Shaping a nanobody against a Streptomyces anti-sigma factor antagonist

A binder at this site has to cover exposed hydrophobic side chains while accommodating the charged ones around them. The target, an anti-sigma factor antagonist from Streptomyces, presents both kinds on neighbouring helices, strands and loops. All structures and outcomes here come from computer prediction, with no laboratory measurement behind them.

Target sequence: MSEREPNLDVDVEIRDARTAVLSVAGELDMDTAGRLADHLAEQLGEGRHHLVLDLSALGFMDSSGLNVLIRSVHRAREAGGDLYLAAPNPAVRRILEITGVTTTLPPHDHLAQALAAAGGGR

Starting nanobody: EVQLVESGGGLVQAGGSLRLFCAASGFTEEALLSAWLRQAPGKRREWVALITREGITEYADSVKDRFTISRDNAKNTVSLQMNSLKPEDTAIYFCARLLSDLRFLWGQGTQVTVSS

The predicted pose of the binder on its target:
């Protein structure tokens, strides 16, 4: 019954040699954020440096999740790619805004926009 | 350790109303954001409503125009007025508060059951 029982599912879709989509469901907290970090690091190590994070099924996140996002965007950009956030719900969007993360990682409202950014041109 | 405590849950017929309350068990700083979430049987917990320190409110589409989140700063409480309740609103309702160090305080949850 405790709020300390949330789970996380991460589904990885490889789009091409440079790009992966990670669909996240559940909550990002101290117990689950490492699992997302591991998935992102794996994709970067495989050469996919453009990482789209579909947040449409993510219900909530805390500072542990925020730290993973910030660290991962820096790693993706250092590798010559980027991290793209898609479709956060209003609660997640407000948390990103209040914590200042949107300055570094402005989200796209829709997955299609994030995919276009990841695949667009260069 | 300060905890959030929900109250006001119970059994109600469809079309009815309930008001949930969320209070802290002791002193807490002013929250940057307060929220209500819910978890229906067999489903993941989902966000329902939030209110920021500045008074900005947001609602999930499924509850918009039926639920109202409010804050009483003098009593350090947050409430959720739930009108026109439907069987699909049946869930355990949790309150949460985002503190200045970016951690959330969580409540233990209160059961709301809406019978058809």
């Amino acid at each position: 019954m405790s709020e300390r029982e949330p789970n996380l599912d991460v589904d990885v879709e490889i789009r091409d040699a440079r790009t992966a989509v990670l669909s996240v469901a559940g909550e990002l907290d101290m117990d689950t954020a490492g699992r997302l970090a591991d998935h992102l690091a794996e994709q970067l190590g495989e050469g996919r440096h453009h990482l789209v994070l579909d947040l449409s099924a993510l219900g909530f996140m805390d500072s542990s999740g925020l730290n993973v996002l910030i660290r991962s965007v820096h790693r993706a950009r250092e590798a010559g790619g980027d991290l793209y956030l898609a479709a956060p719900n209003p609660a997640v969007r407000r948390i990103l805004e209040i914590t200042g993360v949107t300055t570094t990682l402005p989200p796209h409202d829709h997955l299609a926009q994030a995919l276009a950014a990841a695949g667009g041109g260069r | 350790e300060v905890q959030l405590v929900e109250s006001g849950g119970g059994l109600v017929q469809a079309g009815g109303s309930l008001r949930l309350f969320c209070a802290a068990s002791g002193f807490t700083e002013e929250a940057l954001l307060s929220a209500w979430l819910r978890q229906a049987p067999g489903k993941r917990r989902e966000w329902v409503a939030l209110i920021t320190r500045e008074g900005i409110t947001e609602y999930a589409d499924s509850v918009k125009d039926r639920f109202t989140i409010s804050r009483d700063n003098a009593k350090n409480t947050v409430s959720l007025q739930m009108n026109s309740l439907k069987p699909e609103d049946t869930a355990i309702y949790f309150c949460a508060r985002l503190l200045s160090d970016l951690r959330f305080l969580w409540g233990q949850g209160t059961q709301v059951t809406v019978s058809s």

Numbering runs sequentially along each chain, without an antibody scheme. Initially, the binder's Leu32 and Leu33 in CDR1 rest on target Ile98, and its Leu37, Phe104 and Trp106 gather around target Phe60. Binder Trp47 and Leu50 cover the helix beginning at target Pro90. Binder Arg44 and Arg45 form salt bridges with target Asp9 and Glu27, as binder Glu58 does with target Arg93 and Arg94. This design is the first running best.

Trial 1, Leu33Tyr + Ile56Ser + Leu102Gly, is predicted to impair binding. Before the change, Leu33 lies against target Arg94 and Ile98, Ile56 in CDR2 grazes Arg94, and Leu102 in CDR3 rests on target Thr99. The variant cannot be placed reliably, so its contacts are unknown and no single mutation can be blamed.

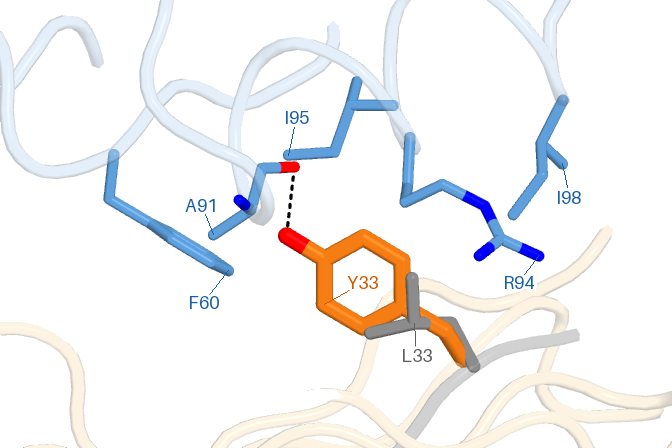
Leu33Tyr near target Arg94, Ile95 and Ile98, with the old side chain gray, the new one orange and target residues blue. The close-ups each come from a single predicted structure, whose polar contacts are dashed; the text counts only contacts that most of the models share.

In trial 2, Ile56Thr is predicted to be neutral. Threonine brushes target Arg94 as lightly as isoleucine does. Binder Thr52 gains contact with target Ile98, and binder Leu102 gains a backbone hydrogen bond with target Ser63, but extra contacts need not mean a better design. The starting sequence stays.

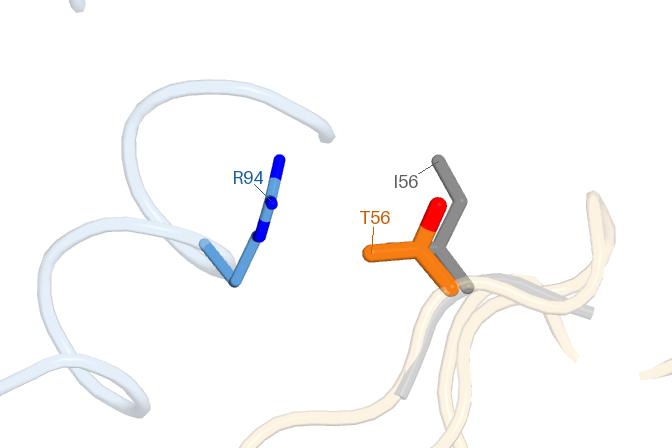
Ile56Thr beside target Arg94.

Trial 3 makes Leu50Lys + Ile56Asn + Leu102Tyr, and the modelled interface deteriorates sharply, leaving no dependable pose. Leu50 in CDR2 normally fits against target Ala91 and Arg94. Lysine would bring positive charge beside that arginine, a plausible cost, although the other mutations may contribute.

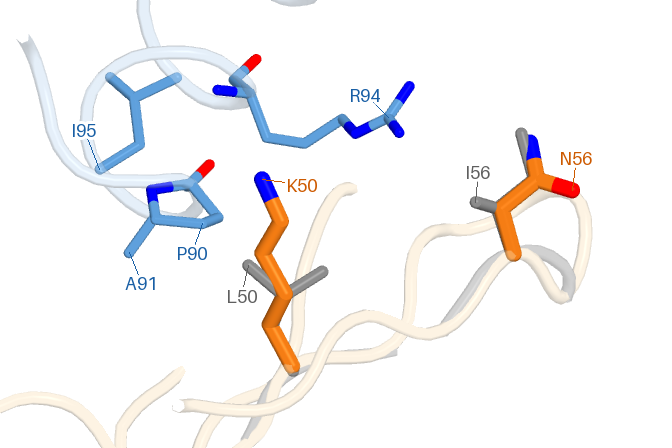
Leu50Lys and Ile56Asn, overlaid on the earlier pose, near target Pro90, Ala91, Arg94 and Ile95.

Thr57Ile, in trial 4, leaves predicted binding essentially unchanged and is not kept. Neither side chain at this CDR2 position holds a steady contact with the target, so the added hydrophobic surface has no evident partner. Binder Leu33 loses touch with target Arg94 without apparent cost.

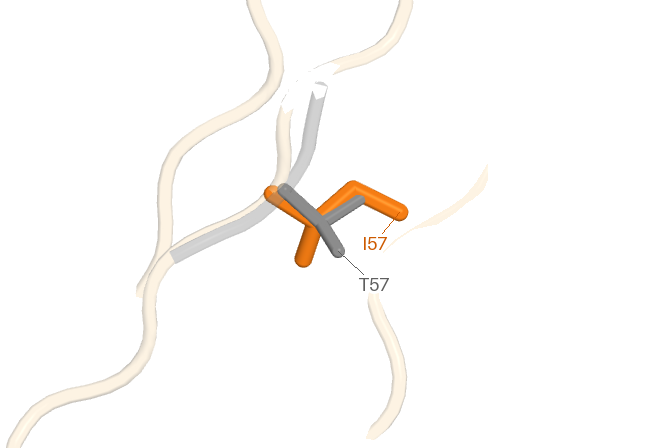
Thr57Ile, with no target residue close enough to be drawn.

For trial 5, Leu50Arg + Leu102Asp, the predicted effect is strongly negative. Charged groups replace the leucines lying on target Ala91 and Arg94 and on target Thr99, and no trustworthy pose emerges. Burying a charge strips away its water, a cost that could arise at either position.

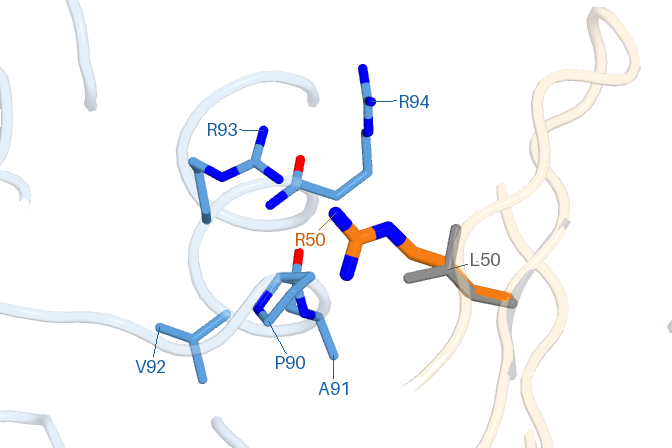
Leu50Arg, overlaid on the earlier pose, near target Ala91, Arg93 and Arg94.

Trial 6 tries Ile56Val, which is expected neither to help nor to hurt. Valine, a carbon shorter, keeps the same glancing contact with target Arg94. As with threonine, this suggests a peripheral position that tolerates modest trimming. The running best is unchanged.

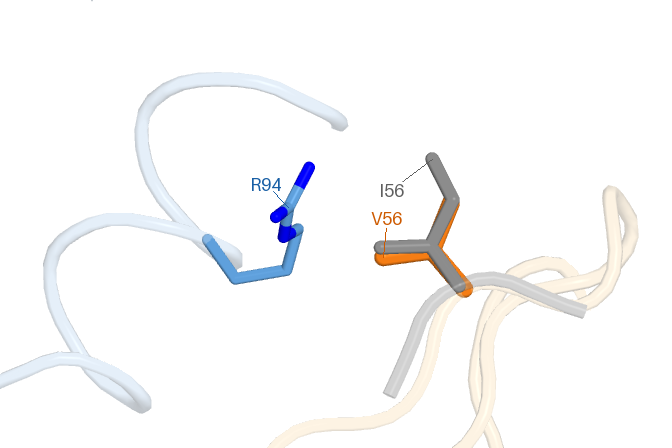
Ile56Val beside target Arg94.

Leu33Ser, alone in trial 7, is predicted to be highly deleterious. Leucine packs against target Ile98 and Arg94, whose long side chain offers a nonpolar stem beneath its charged tip. With serine, the binder has no reliable placement. A small polar residue probably cannot supply the hydrophobic cover this helix needs.

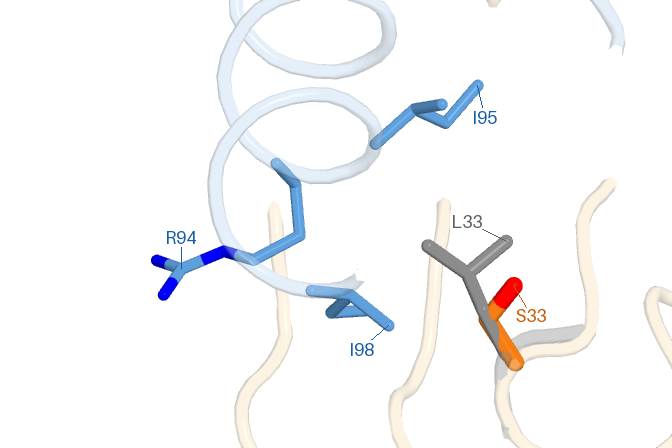
Leu33Ser, overlaid on the earlier pose, near target Arg94, Ile95 and Ile98.

In trial 8, Leu102Lys is predicted to improve binding and becomes the running best. Lysine retains leucine's packing on target Thr99 and adds a hydrogen bond to that residue's backbone. Its carbon chain and amino tip may suit a spot that is partly nonpolar and partly polar. Elsewhere, binder Leu98 meets target Thr99 and binder Arg44 meets target Gly26.

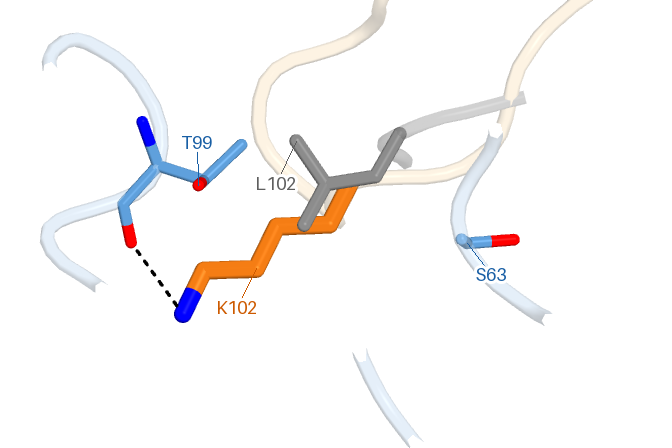
Leu102Lys with target Ser63 and Thr99.

With Arg53Ser + Glu54Asp in trial 9, the modelled interface improves, and both mutations are carried forward. Neither original CDR2 residue has a steady target contact. Ser53 only skims target Ile98, Asp54 still has no partner, and binder Leu33 loses its packing on Ile98, so the contacts do not explain the gain. In this new running best, Lys102 makes a backbone hydrogen bond with target Ser63.

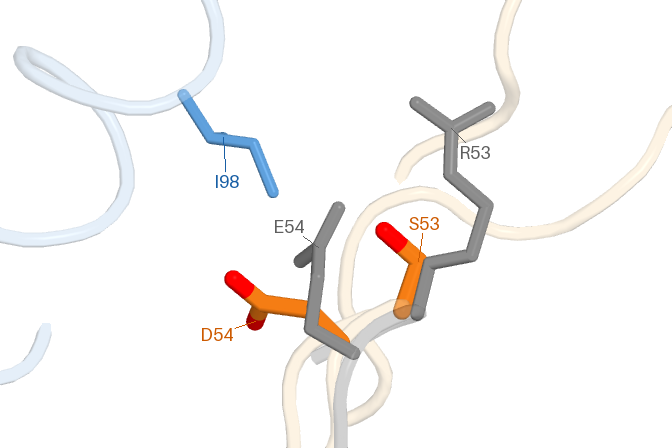
Arg53Ser and Glu54Asp near target Ile98.

Trial 10, Leu33Arg + Lys102Glu, is expected to hurt considerably. One mutation puts positive charge where leucine touches target Arg94, and the other reverses the charge beside target Ser63. The pose becomes uncertain. Repulsion between the arginines is plausible but cannot be separated from the effect of glutamate.

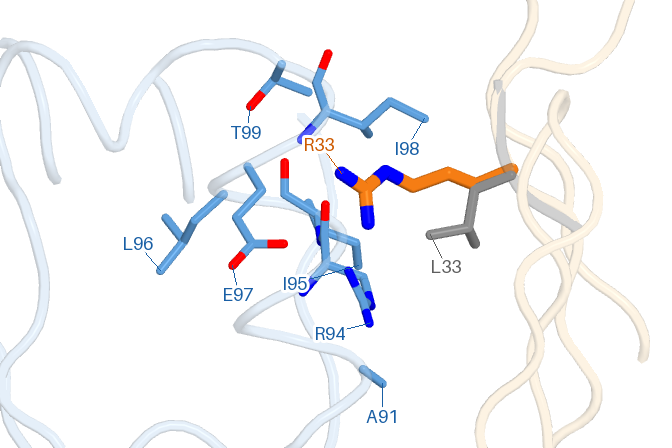
Leu33Arg, overlaid on the earlier pose, near target Arg94, Ile95, Glu97 and Ile98.

Trial 11 combines Leu33Ile + Leu98Phe + Phe104Lys and is predicted to be deleterious. Ile33 extends beyond target Arg94 to Ile95 and Ile98. In CDR3, Phe98 turns a marginal contact into broad packing that includes target Phe60, Leu66 and Ile95, while Lys104 gives up Ile95 and forms a salt bridge with target Asp29. However, the pose shifts: binder Leu37 leaves target Phe60, and binder Arg44 loses its salt bridge with target Asp9. The new contacts apparently fail to compensate for those displaced.

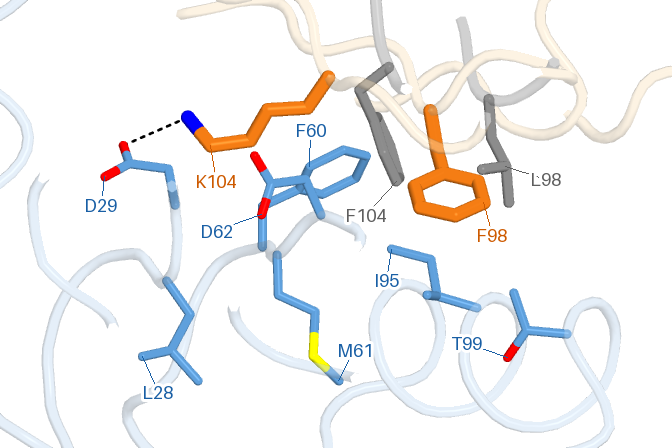
Phe104Lys and Leu98Phe among target Asp29, Phe60, Asp62, Ile95 and Thr99.

Leu32Tyr + Ile56Glu, in trial 12, is predicted to impair binding severely. Tyr32 still rests on target Ile98, but Glu56 abandons the packing that isoleucine now makes on target Arg94. Binder Glu58 also loses its salt bridge with Arg94, and binder Thr52 loses contact with Ile98. Glutamate near arginine looks attractive, yet no steady pair forms. Either mutation could be responsible.

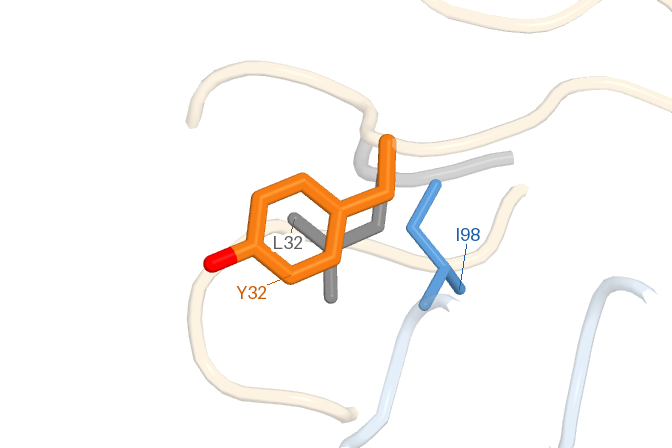
Leu32Tyr beside target Ile98.

In trial 13, Leu32Tyr + Leu50Ile + Lys102Asn, the modelled interface deteriorates greatly and no convincing pose remains. The original residues touch target Ile98, Ala91 and Arg94, and Ser63, respectively. Isoleucine branches closer to the backbone than leucine and might fit poorly, but Tyr32, shared with the previous trial, is also a suspect.

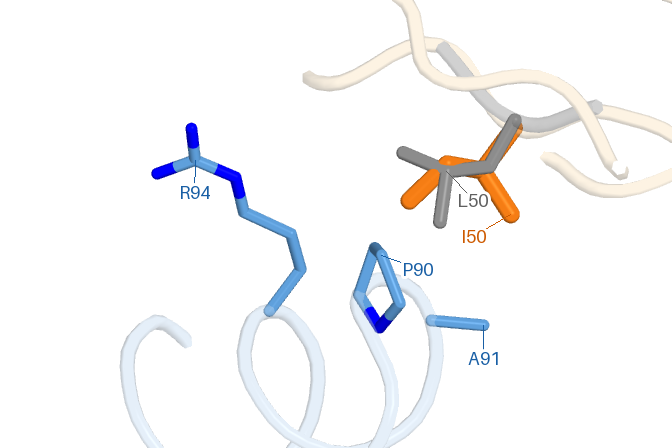
Leu50Ile near target Pro90, Ala91 and Arg94.

Trial 14 makes only Leu50Trp, with a large negative predicted effect. Leucine's packing on target Ala91 and Arg94 gives way to an unresolved pose. Tryptophan is also hydrophobic, so its bulky, rigid ring system is the likely problem against this helix.

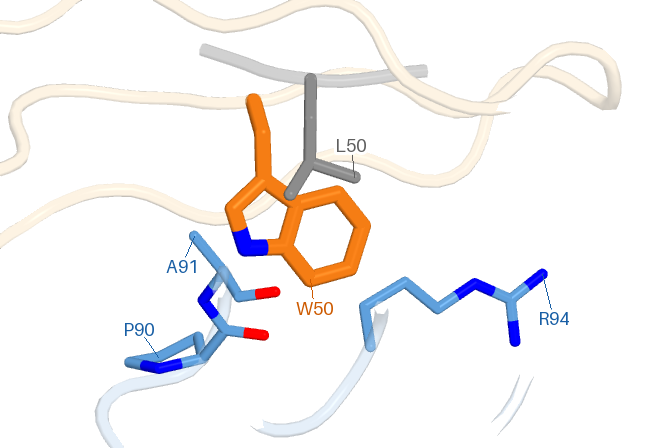
Leu50Trp near target Pro90, Ala91 and Arg94.

Leu98Val, in trial 15, is expected to hurt. Binder Leu98 lightly touches target Ser63, Ile98 and Thr99, whereas valine packs on Ile98 alone. Binder Leu33 and Phe104 gain contacts, but Thr52 leaves target Ile98 and Lys102 loses its backbone hydrogen bond with target Ser63. Despite its faint contacts, leucine may help position CDR3.

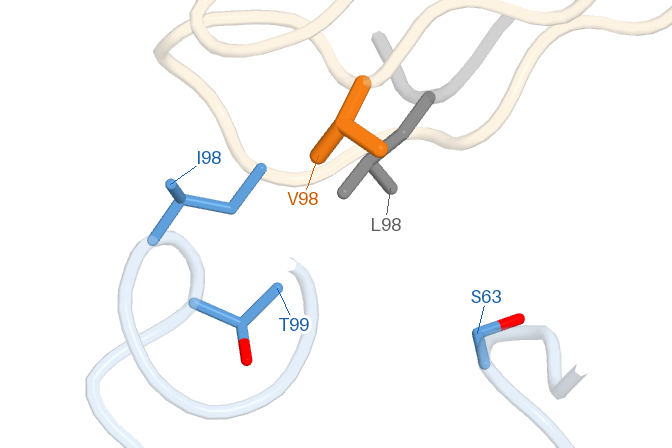
Leu98Val with target Ser63, Ile98 and Thr99.

Trial 16, Leu50Tyr + Glu58Val + Phe104Trp, is predicted to be very deleterious and yields no credible pose. It enlarges position 50, removes the carboxylate paired with target Arg94, and widens the ring lying on target Phe60, Asp62 and Ile95. Crowding at position 50 would agree with the tryptophan result, though any of these mutations could matter.

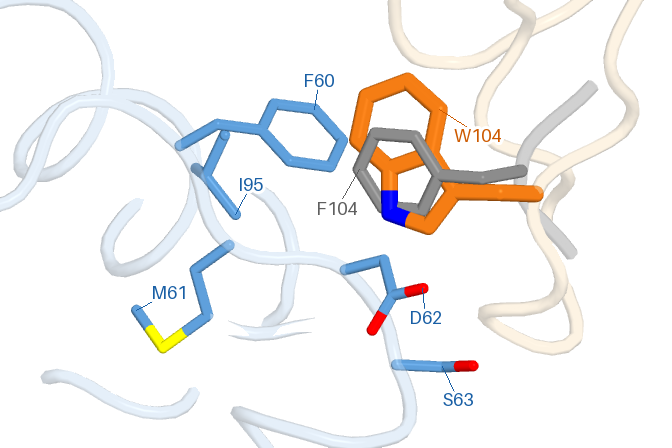
Phe104Trp near target Phe60, Asp62, Ser63 and Ile95.

In trial 17, Thr28Ile is predicted to be neutral and is set aside. This CDR1 position has no lasting target contact with either residue, a reminder that belonging to a CDR does not place a side chain in the interface.

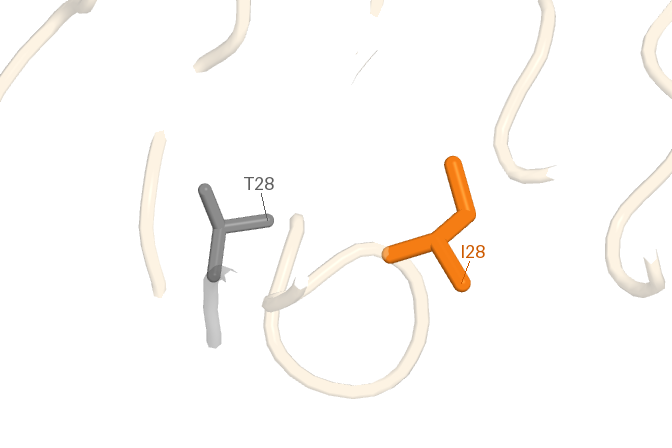
Thr28Ile, with the old binder overlaid on the new pose and no target residue close enough to be drawn.

Trial 18, Ala35Met + Ile56Thr + Lys102Ala, is predicted to be beneficial and becomes the running best. Met35 in CDR1 packs on target Phe60 as alanine does, perhaps filling the space more fully. Thr56 only grazes target Arg94, where isoleucine packed. Ala102 sits against target Ser63 with a hydrogen bond between their backbones, so lysine's amino group appears dispensable here. Binder Leu33 regains target Ile98, while binder Arg44 leaves target Ala25. Ile56Thr was neutral in an earlier background, which hints at the other mutations without isolating either.

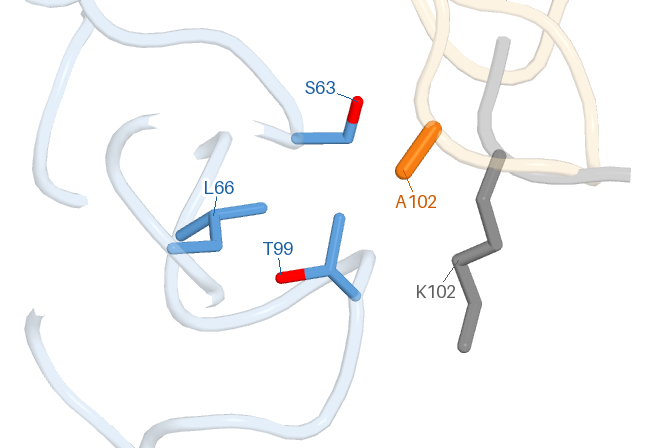
Lys102Ala with target Ser63, Leu66 and Thr99.

This design is the best overall, differing from the start by Ala35Met + Arg53Ser + Glu54Asp + Ile56Thr + Leu102Ala. The predicted improvement is large, although the modelled interface carries only moderate confidence.

Final nanobody: EVQLVESGGGLVQAGGSLRLFCAASGFTEEALLSMWLRQAPGKRREWVALITSDGTTEYADSVKDRFTISRDNAKNTVSLQMNSLKPEDTAIYFCARLLSDARFLWGQGTQVTVSS

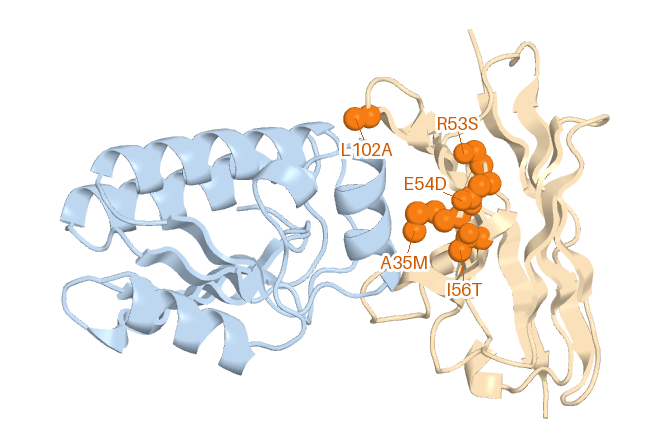
The final complex, with the target pale blue, the binder pale orange and side chains that differ from the start as orange spheres.

For this target, the predictions favor well-fitted hydrophobic cover over the helix from Pro90 to Thr99 and around Phe60. On the helix, the strongest evidence supports leucine at binder positions 33 and 50, with Leu32 and Trp47 alongside, and leucine is preferred to valine at binder position 98. Binder Met35, Phe104 and Trp106 cover target Phe60, although their separate contributions are untested. The favored design also retains salt bridges from binder Arg44, Arg45 and Glu58 to target Asp9, Glu27 and Arg94, respectively.

Binder position 102 accommodates lysine or alanine, with its backbone bonded to target Ser63. Serine and aspartate are favored together at binder positions 53 and 54, position 56 tolerates threonine or valine, and positions 28 and 57 gain nothing from isoleucine. The predictions argue against a small polar residue at binder position 33 and a bulky ring at position 50. More tentatively, they discourage positive charge at either position, tyrosine at 32, and new contacts that come at the price of displacing the established pose.